The target is a putative NAD(P)H nitroreductase from an Acidimicrobiia bacterium.

Target sequence: MTELPSADSVGDLIRQRRTNLRMDPDGAIDEALIASLCEAAVWAPNHKLTEPWRFAVIRGSARRRLGEAAARGLMDRGVTDPARLEKTRHKYERAPVILVVGCAANEDPARRLEDRDAVAAGIQNLLLTATAAGLASYWGTGIAADLAEVNELCGFEPDTAIVGIIYIGVPTGEAPVPGRSAPVVNWVDS

Starting binder sequence: GAKEILKLMLDFQQAVLDAFDEIYRALDKAGIDKDKVGLGEDEKEDFHYDFSKAIDKFEKEQRK

Co-folded model of the target and the binder:
Amino acid sequence: MTELPSADSVGDLIRQRRTNLRMDPDGAIDEALIASLCEAAVWAPNHKLTEPWRFAVIRGSARRRLGEAAARGLMDRGVTDPARLEKTRHKYERAPVILVVGCAANEDPARRLEDRDAVAAGIQNLLLTATAAGLASYWGTGIAADLAEVNELCGFEPDTAIVGIIYIGVPTGEAPVPGRSAPVVNWVDS
Amino acid sequence: GAKEILKLMLDFQQAVLDAFDEIYRALDKAGIDKDKVGLGEDEKEDFHYDFSKAIDKFEKEQRK
Repeated sequence: MTELPSADSVGDLIRQRRTNLRMDPDGAIDEALIASLCEAAVWAPNHKLTEPWRFAVIRGSARRRLGEAAARGLMDRGVTDPARLEKTRHKYERAPVILVVGCAANEDPARRLEDRDAVAAGIQNLLLTATAAGLASYWGTGIAADLAEVNELCGFEPDTAIVGIIYIGVPTGEAPVPGRSAPVVNWVDS
Repeated sequence: GAKEILKLMLDFQQAVLDAFDEIYRALDKAGIDKDKVGLGEDEKEDFHYDFSKAIDKFEKEQRK
């Protein structure tokens, strides 16, 4: 009989998940573990079961290719500062694994909205799973998420919306714990 | 001591990240593109990473 974790244990995991770039760029992460993060994502609720999520695992020298695509995107938009371009070329080497998560296009606006909700819920699932596995993660965006060249690098269809460019690595330390306002809850009993 | 300094560095990092988000809300309200003023998501990420390296170096020095 499989015992479910307690609500307190799940709550602790949720509160422990942090946006954290304190990670070892050379820290090895087992491929089975990376695959399990993607698996966790597909358990998000998905209205009409459209399966809109797309995953690309970027590792090794492919991380530099992603940075070079991002730098080309900046140049195409008029950025000329050599220091900014060089920093961009190297930015995805800050983590050993870059997980790019996309959302498939849909002609129906209602589907696009619900599909994006499903992909975002899936990203939260994979971040919780990464936290439980002792990994640091950072849900990034930025210029690379807007580039057709990045869709092509990832093997995504051209119309795919990139929802996240996620840094995943072995943590080198803890991240700060931010405050959260208590939720405002309306109780409607009658 | 070293624990107090680490806490200050972590608190400072978070405060700057929060300030980015506050500035973003203000720029949105004003209809100003944050990327045109050089304060986009990539710049926020760069700060986060660079300061994380400083924190790591501080902790490493404390272990010597």

All structures and effects on binding described here are computed predictions, not measurements.

## Mutant 1: positions 41 and 50

The binder's second helix takes E to D at position 41 and D to Y at position 50. E41 grazes target T141 and G142, while D50 forms a salt bridge with target K87.

The mutant comes out level with the starting design, which remains the running best. Y50 only brushes target R94, and binder D42 and E43 lose contacts too. Binder D46 picks up the bridge to K87, which may offset the losses.

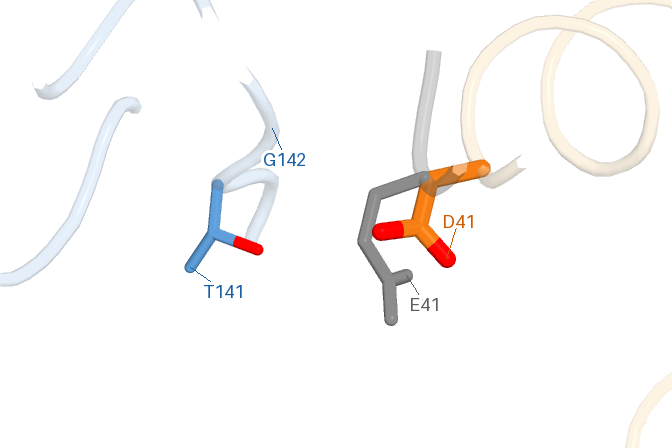
E to D at position 41, with the old side chain in gray, the new one in orange and target T141 and G142 in blue. Only one of the repeated predictions is pictured each time, with dashes for its possible hydrogen bonds; some don't hold up in repeat predictions, and the text doesn't count them.

## Mutant 2: positions 10, 43 and 49

The changes are L to F at position 10, E to Y at position 43 and Y to E at position 49. L10, in the first helix, rests on target P176. In the second helix, E43 pairs with target R84 and Y49 lies against target R94.

This combination falls behind in the prediction and is dropped. The binder cannot be placed reliably on the target, so contacts do not reveal which change is responsible.

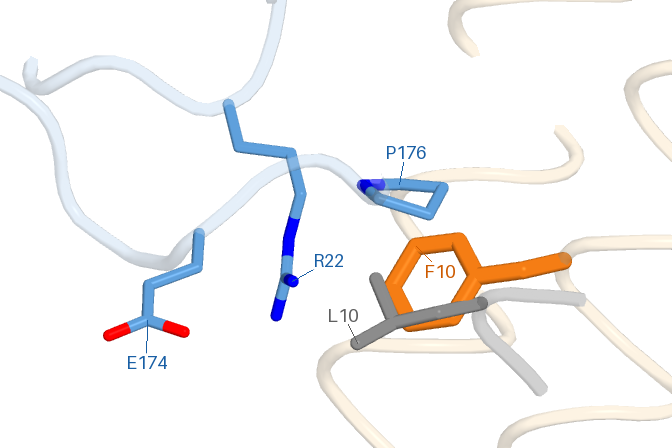
L to F at position 10, near target R22, E174 and P176.

## Mutant 3: positions 48, 49 and 59

The second helix takes H to L at position 48, Y to V at position 49 and E to Y at position 59. H48 sits against target T19, L21 and Y138, Y49 meets target R94, and E59 forms a salt bridge with target R22.

The prediction puts the mutant behind the running best, with no dependable binding geometry. Losing ring surfaces or a charge pair could each contribute, but their effects cannot be separated.

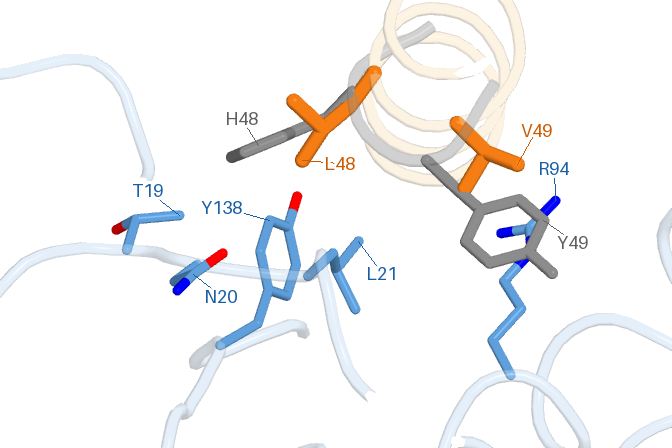
H to L at position 48 and Y to V at position 49, with target T19, N20, L21, R94 and Y138.

## Mutant 4: position 54

The change is A to L at position 54, a second-helix site with no steady hold on the target.

The result is a predicted tie, so alanine stays. Leucine makes no lasting contact either, suggesting that extra bulk here has no target surface to cover.

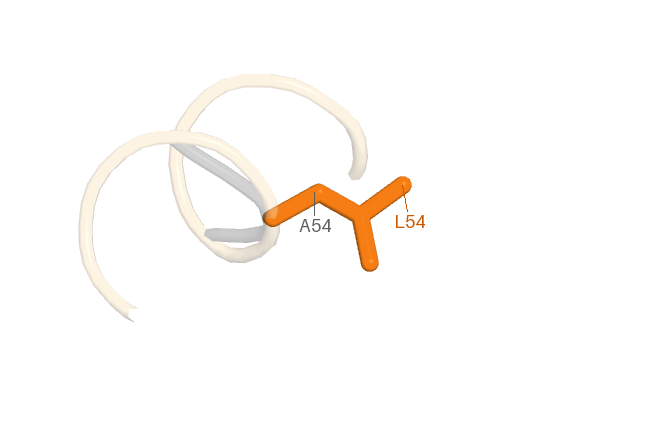
A to L at position 54, with no target residue close enough to show.

## Mutant 5: position 45

The second helix takes E to P at position 45. E45 forms salt bridges with target K91 and R94, lies against target Y138 and Y167, and hydrogen-bonds to Y167.

This mutant comes out far behind in the prediction and has no reliable placement. Proline removes the carboxylate and cannot donate a backbone hydrogen bond, so lost interactions and a disturbed helix probably both contribute.

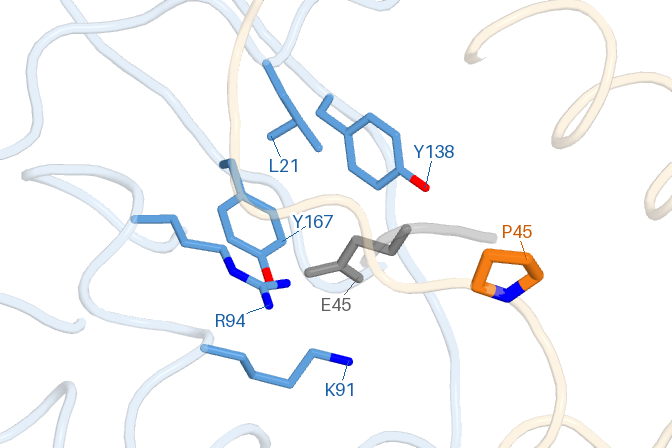
E to P at position 45, laid onto the earlier design's pose, with target L21, K91, R94, Y138 and Y167.

## Mutant 6: positions 41 and 59

Both changes shorten an acidic side chain: E to D at position 41 and E to D at position 59. E41 lightly touches target T141 and G142, and E59 pairs with target R22.

The predicted standing is about the same, and neither change is kept. D41 hydrogen-bonds to T141, while D59 preserves the bridge to R22. Both sites appear to tolerate a shorter reach when the charge is retained.

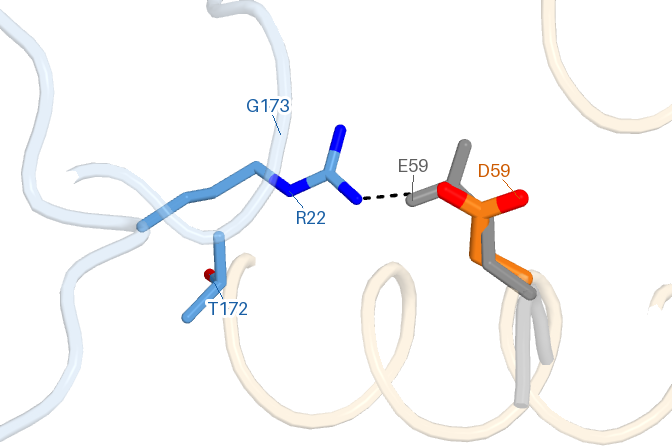
E to D at position 59, beside target R22, T172 and G173.

## Mutant 7: position 56

Late in the second helix, the change is D to P at position 56. D56 makes a salt bridge with target R22 and a hydrogen bond with target T172.

The mutant lands behind the running best in the prediction. Its placement is uncertain, but proline can reproduce neither side-chain interaction and is likely to strain the helix.

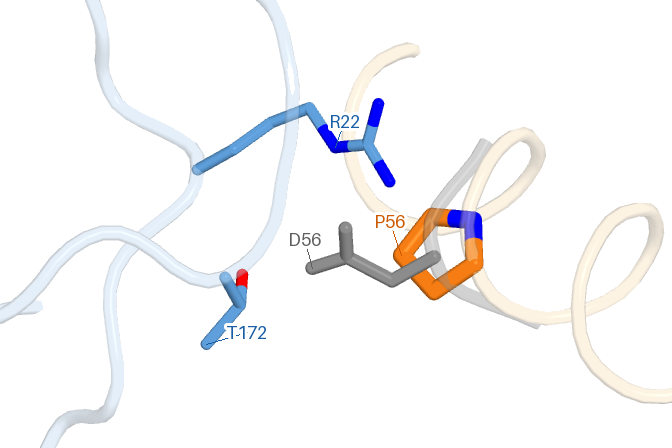
D to P at position 56, with target R22 and T172.

## Mutant 8: positions 24 and 48

This mutant combines Y to K at position 24 with H to F at position 48. Y24, in the first helix, has no persistent target contact, while H48 lies against target T19, L21 and Y138.

It comes out ahead in the prediction, and both changes enter the running best. F48 keeps the histidine's partners and adds target N20 and P176. Binder L10, Q14 and Y49 gain contact with target A175, V177 and L21, respectively, although E45 loses its bridge to target R94 and D56 its hydrogen bond to target T172.

A larger, nonpolar ring plausibly suits this patch of leucine, tyrosine and proline. K24 stays off the interface, making F48 the likelier cause, though neither change is tested alone.

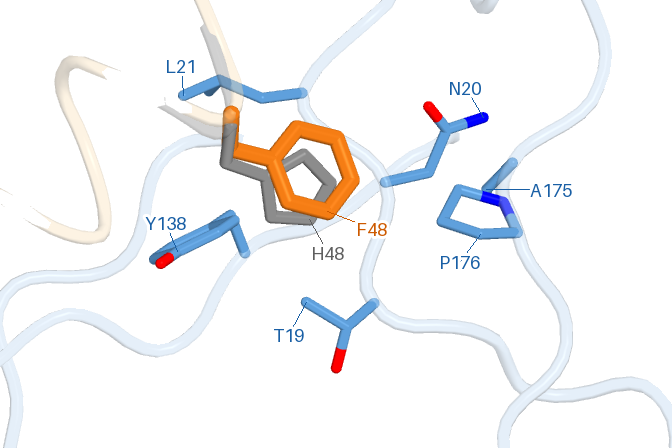
H to F at position 48, among target T19, N20, L21, Y138, A175 and P176.

## Mutant 9: position 39

The loop between the binder's helices takes L to F at position 39. L39 has no regular partner on the target.

The prediction is essentially unchanged, and the change is set aside. F39 finds no partner either. Binder E45 regains its bridge to target R94, without an evident benefit.

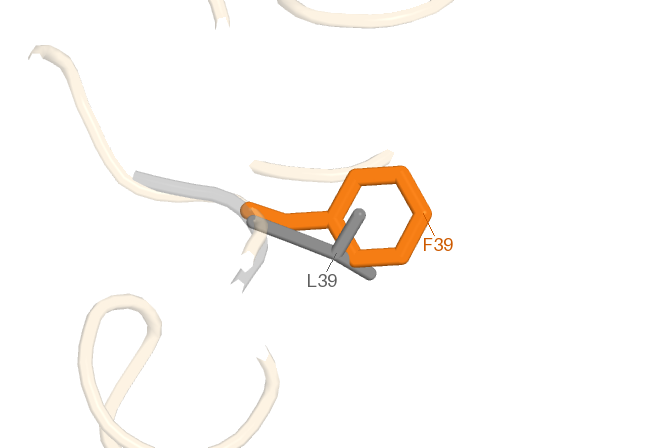
L to F at position 39, with no target residue near enough to draw.

## Mutant 10: position 38

In the same loop, the change is G to D at position 38, where glycine just grazes target R84.

The mutant draws level with the running best and is not kept. D38 forms a salt bridge with R84, and binder E45 again bridges to target R94. The cost of stripping water from charges, or of losing glycine's flexibility, may cancel the gain.

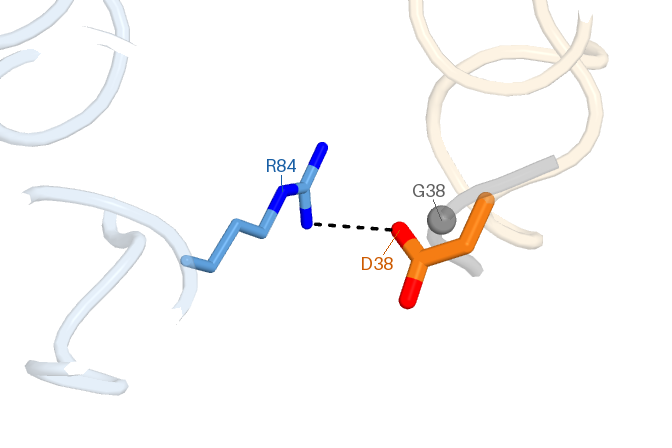
G to D at position 38, next to target R84.

## Mutant 11: position 32

The change is I to A at position 32, a loop site that does not consistently touch the target.

It comes out neither ahead nor behind, so isoleucine stays. A32 also remains off the interface, suggesting that this side chain matters little to predicted binding.

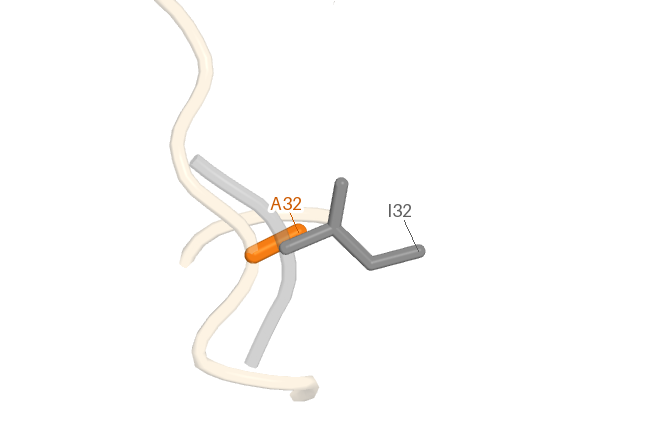
I to A at position 32, with no target residue within drawing range.

## Mutant 12: positions 14, 35 and 39

The changes are Q to L at position 14, D to M at position 35 and L to F at position 39. Q14, in the first helix, lies along target P176, V177 and P178. In the loop, the backbone of D35 hydrogen-bonds to target R84, and L39 has no steady partner.

The prediction places this mutant ahead, and it becomes the running best with all three changes. L14 rests on P178, while M35 keeps the backbone bond and reaches target L74 and R77. F39 stays out of contact, and binder Y49 loses touch with target L21.

Nonpolar packing at position 14 or 35 may explain the gain. F39 alone makes no difference in mutant 9, but the other changes are not isolated.

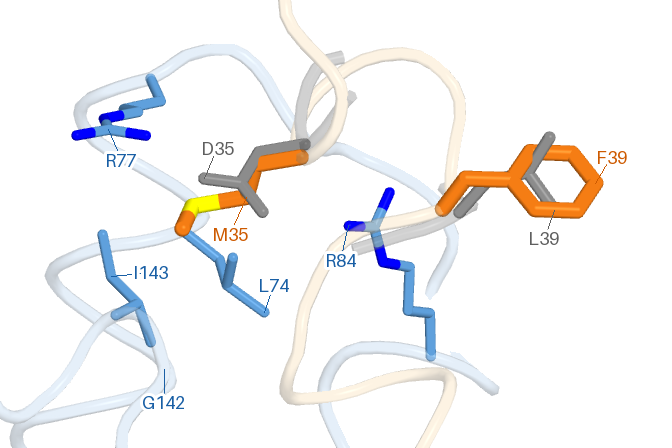
D to M at position 35 and L to F at position 39, with target L74, R77, R84, G142 and I143.

## Mutant 13: positions 33 and 50

This mutant pairs D to S at position 33 with D to E at position 50. D33, in the loop, brushes target R77, and D50 forms a salt bridge with target K87.

The two designs come out even, leaving the running best in place. S33 has no lasting contact, E50 keeps the bridge, and binder D56 recovers its hydrogen bond to target T172. Either acid seems able to serve K87.

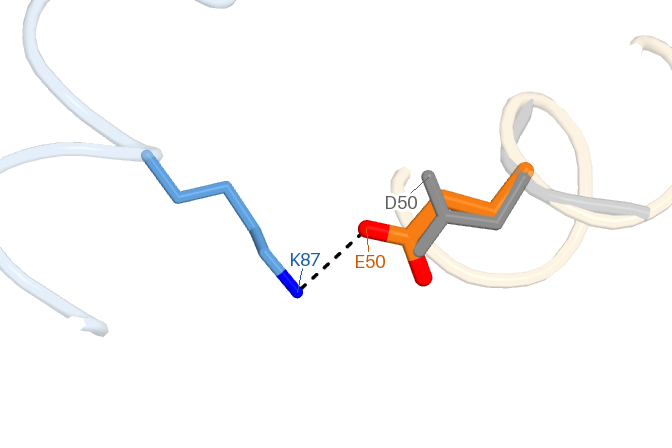
D to E at position 50, beside target K87.

## Mutant 14: position 45

The change is E to Y at position 45. In the running best, E45 bridges to target K91, rests against target Y138 and Y167, and hydrogen-bonds to Y167.

The mutant falls far behind in the prediction. Y45 lies against target L21 and Y138, but the salt bridge and hydrogen bond are gone. Binder D42 also loses its contact with target G142 and its bond to the backbone of target I143, and F48 loses target N20.

Together with the proline result, this suggests that the site needs glutamate's charge and fit, which aromatic packing does not replace.

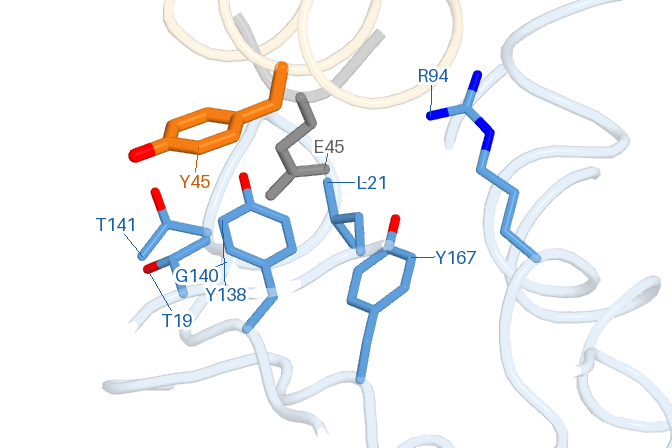
E to Y at position 45, among target T19, L21, R94, Y138, G140, T141 and Y167.

## Mutant 15: positions 6, 18 and 35

The changes are L to T at position 6, D to E at position 18 and M to E at position 35. In the first helix, L6 grazes target E174 and D18 has no regular partner. M35 touches target L74 and R77, with a backbone bond to target R84.

The prediction shows no clear difference, and none of the changes is carried forward. T6 and E35 lack steady contacts, E18 brushes target P178, and binder D56 regains its bond to target T172. The methionine's contacts therefore look dispensable, unless the other changes compensate.

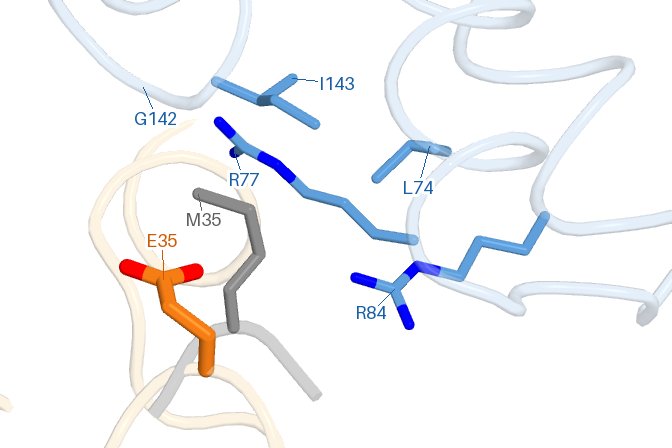
M to E at position 35, with target L74, R77, R84, G142 and I143.

## Mutant 16: position 17

The first helix takes L to Y at position 17, where leucine makes no sustained contact with the target.

This single change comes out ahead in the prediction and joins the running best. Y17 lies against target Y138 and hydrogen-bonds to it. Binder Y49 regains target L21, while E59 comes near the like-charged target E174.

Tyrosine's greater reach and its hydroxyl probably account for the gain, letting the first helix engage a residue already contacted by binder E45 and F48.

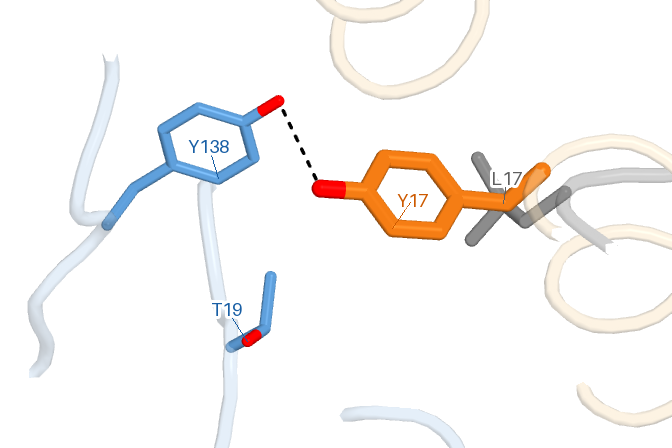
L to Y at position 17, near target T19 and Y138.

## Mutant 17: positions 1, 26 and 32

The changes are G to S at position 1, A to D at position 26 and I to A at position 32. They sit at the binder's N terminus, in its first helix and in its loop, and none of the old residues steadily touches the target.

The mutant comes out level and is not adopted. The new residues also stay off the interface, which likely explains the tie.

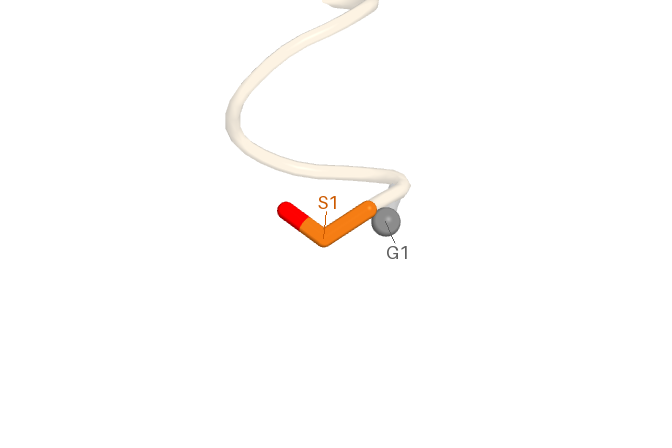
G to S at position 1, with no target residue close enough to appear.

## What the predictions favor

The overall best design is mutant 16, which comes out far ahead of the start and has a confidently predicted interface. It carries Q to L at position 14, L to Y at position 17, Y to K at position 24, D to M at position 35, L to F at position 39 and H to F at position 48.

Final binder sequence: GAKEILKLMLDFQLAVYDAFDEIKRALDKAGIDKMKVGFGEDEKEDFFYDFSKAIDKFEKEQRK

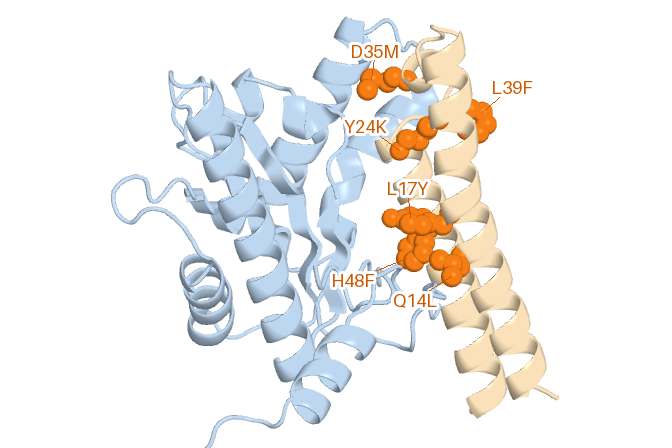
The whole final complex, with the target in pale blue, the binder in pale orange and side chains that differ from the start as orange spheres.

The predictions favor an acidic second helix facing the target's basic residues. Binder E45 has the strongest support, pairing with target K91 and R94 and hydrogen-bonding to target Y167. Around it, binder D42, E43, D46 and D50 pair with target K91, R84, R94 and K87, respectively, while D56 and E59 share target R22. Swapping one acid for the other appears tolerated at positions 41, 50 and 59.

They also favor aromatic side chains around target Y138: tyrosine at position 17 and, on less direct evidence, phenylalanine at position 48. Binder Y49 covers target L21 and R94, and nonpolar L10 and L14 lie along the target loop from E174 to P178. Binder M35 adds packing but appears replaceable.

The predictions argue against replacing E45, putting proline in the second helix, or removing several of that helix's ring and charge contacts at once. They show little benefit from an extra salt bridge on the binder's loop, or from mutants that only change side chains lying clear of the target.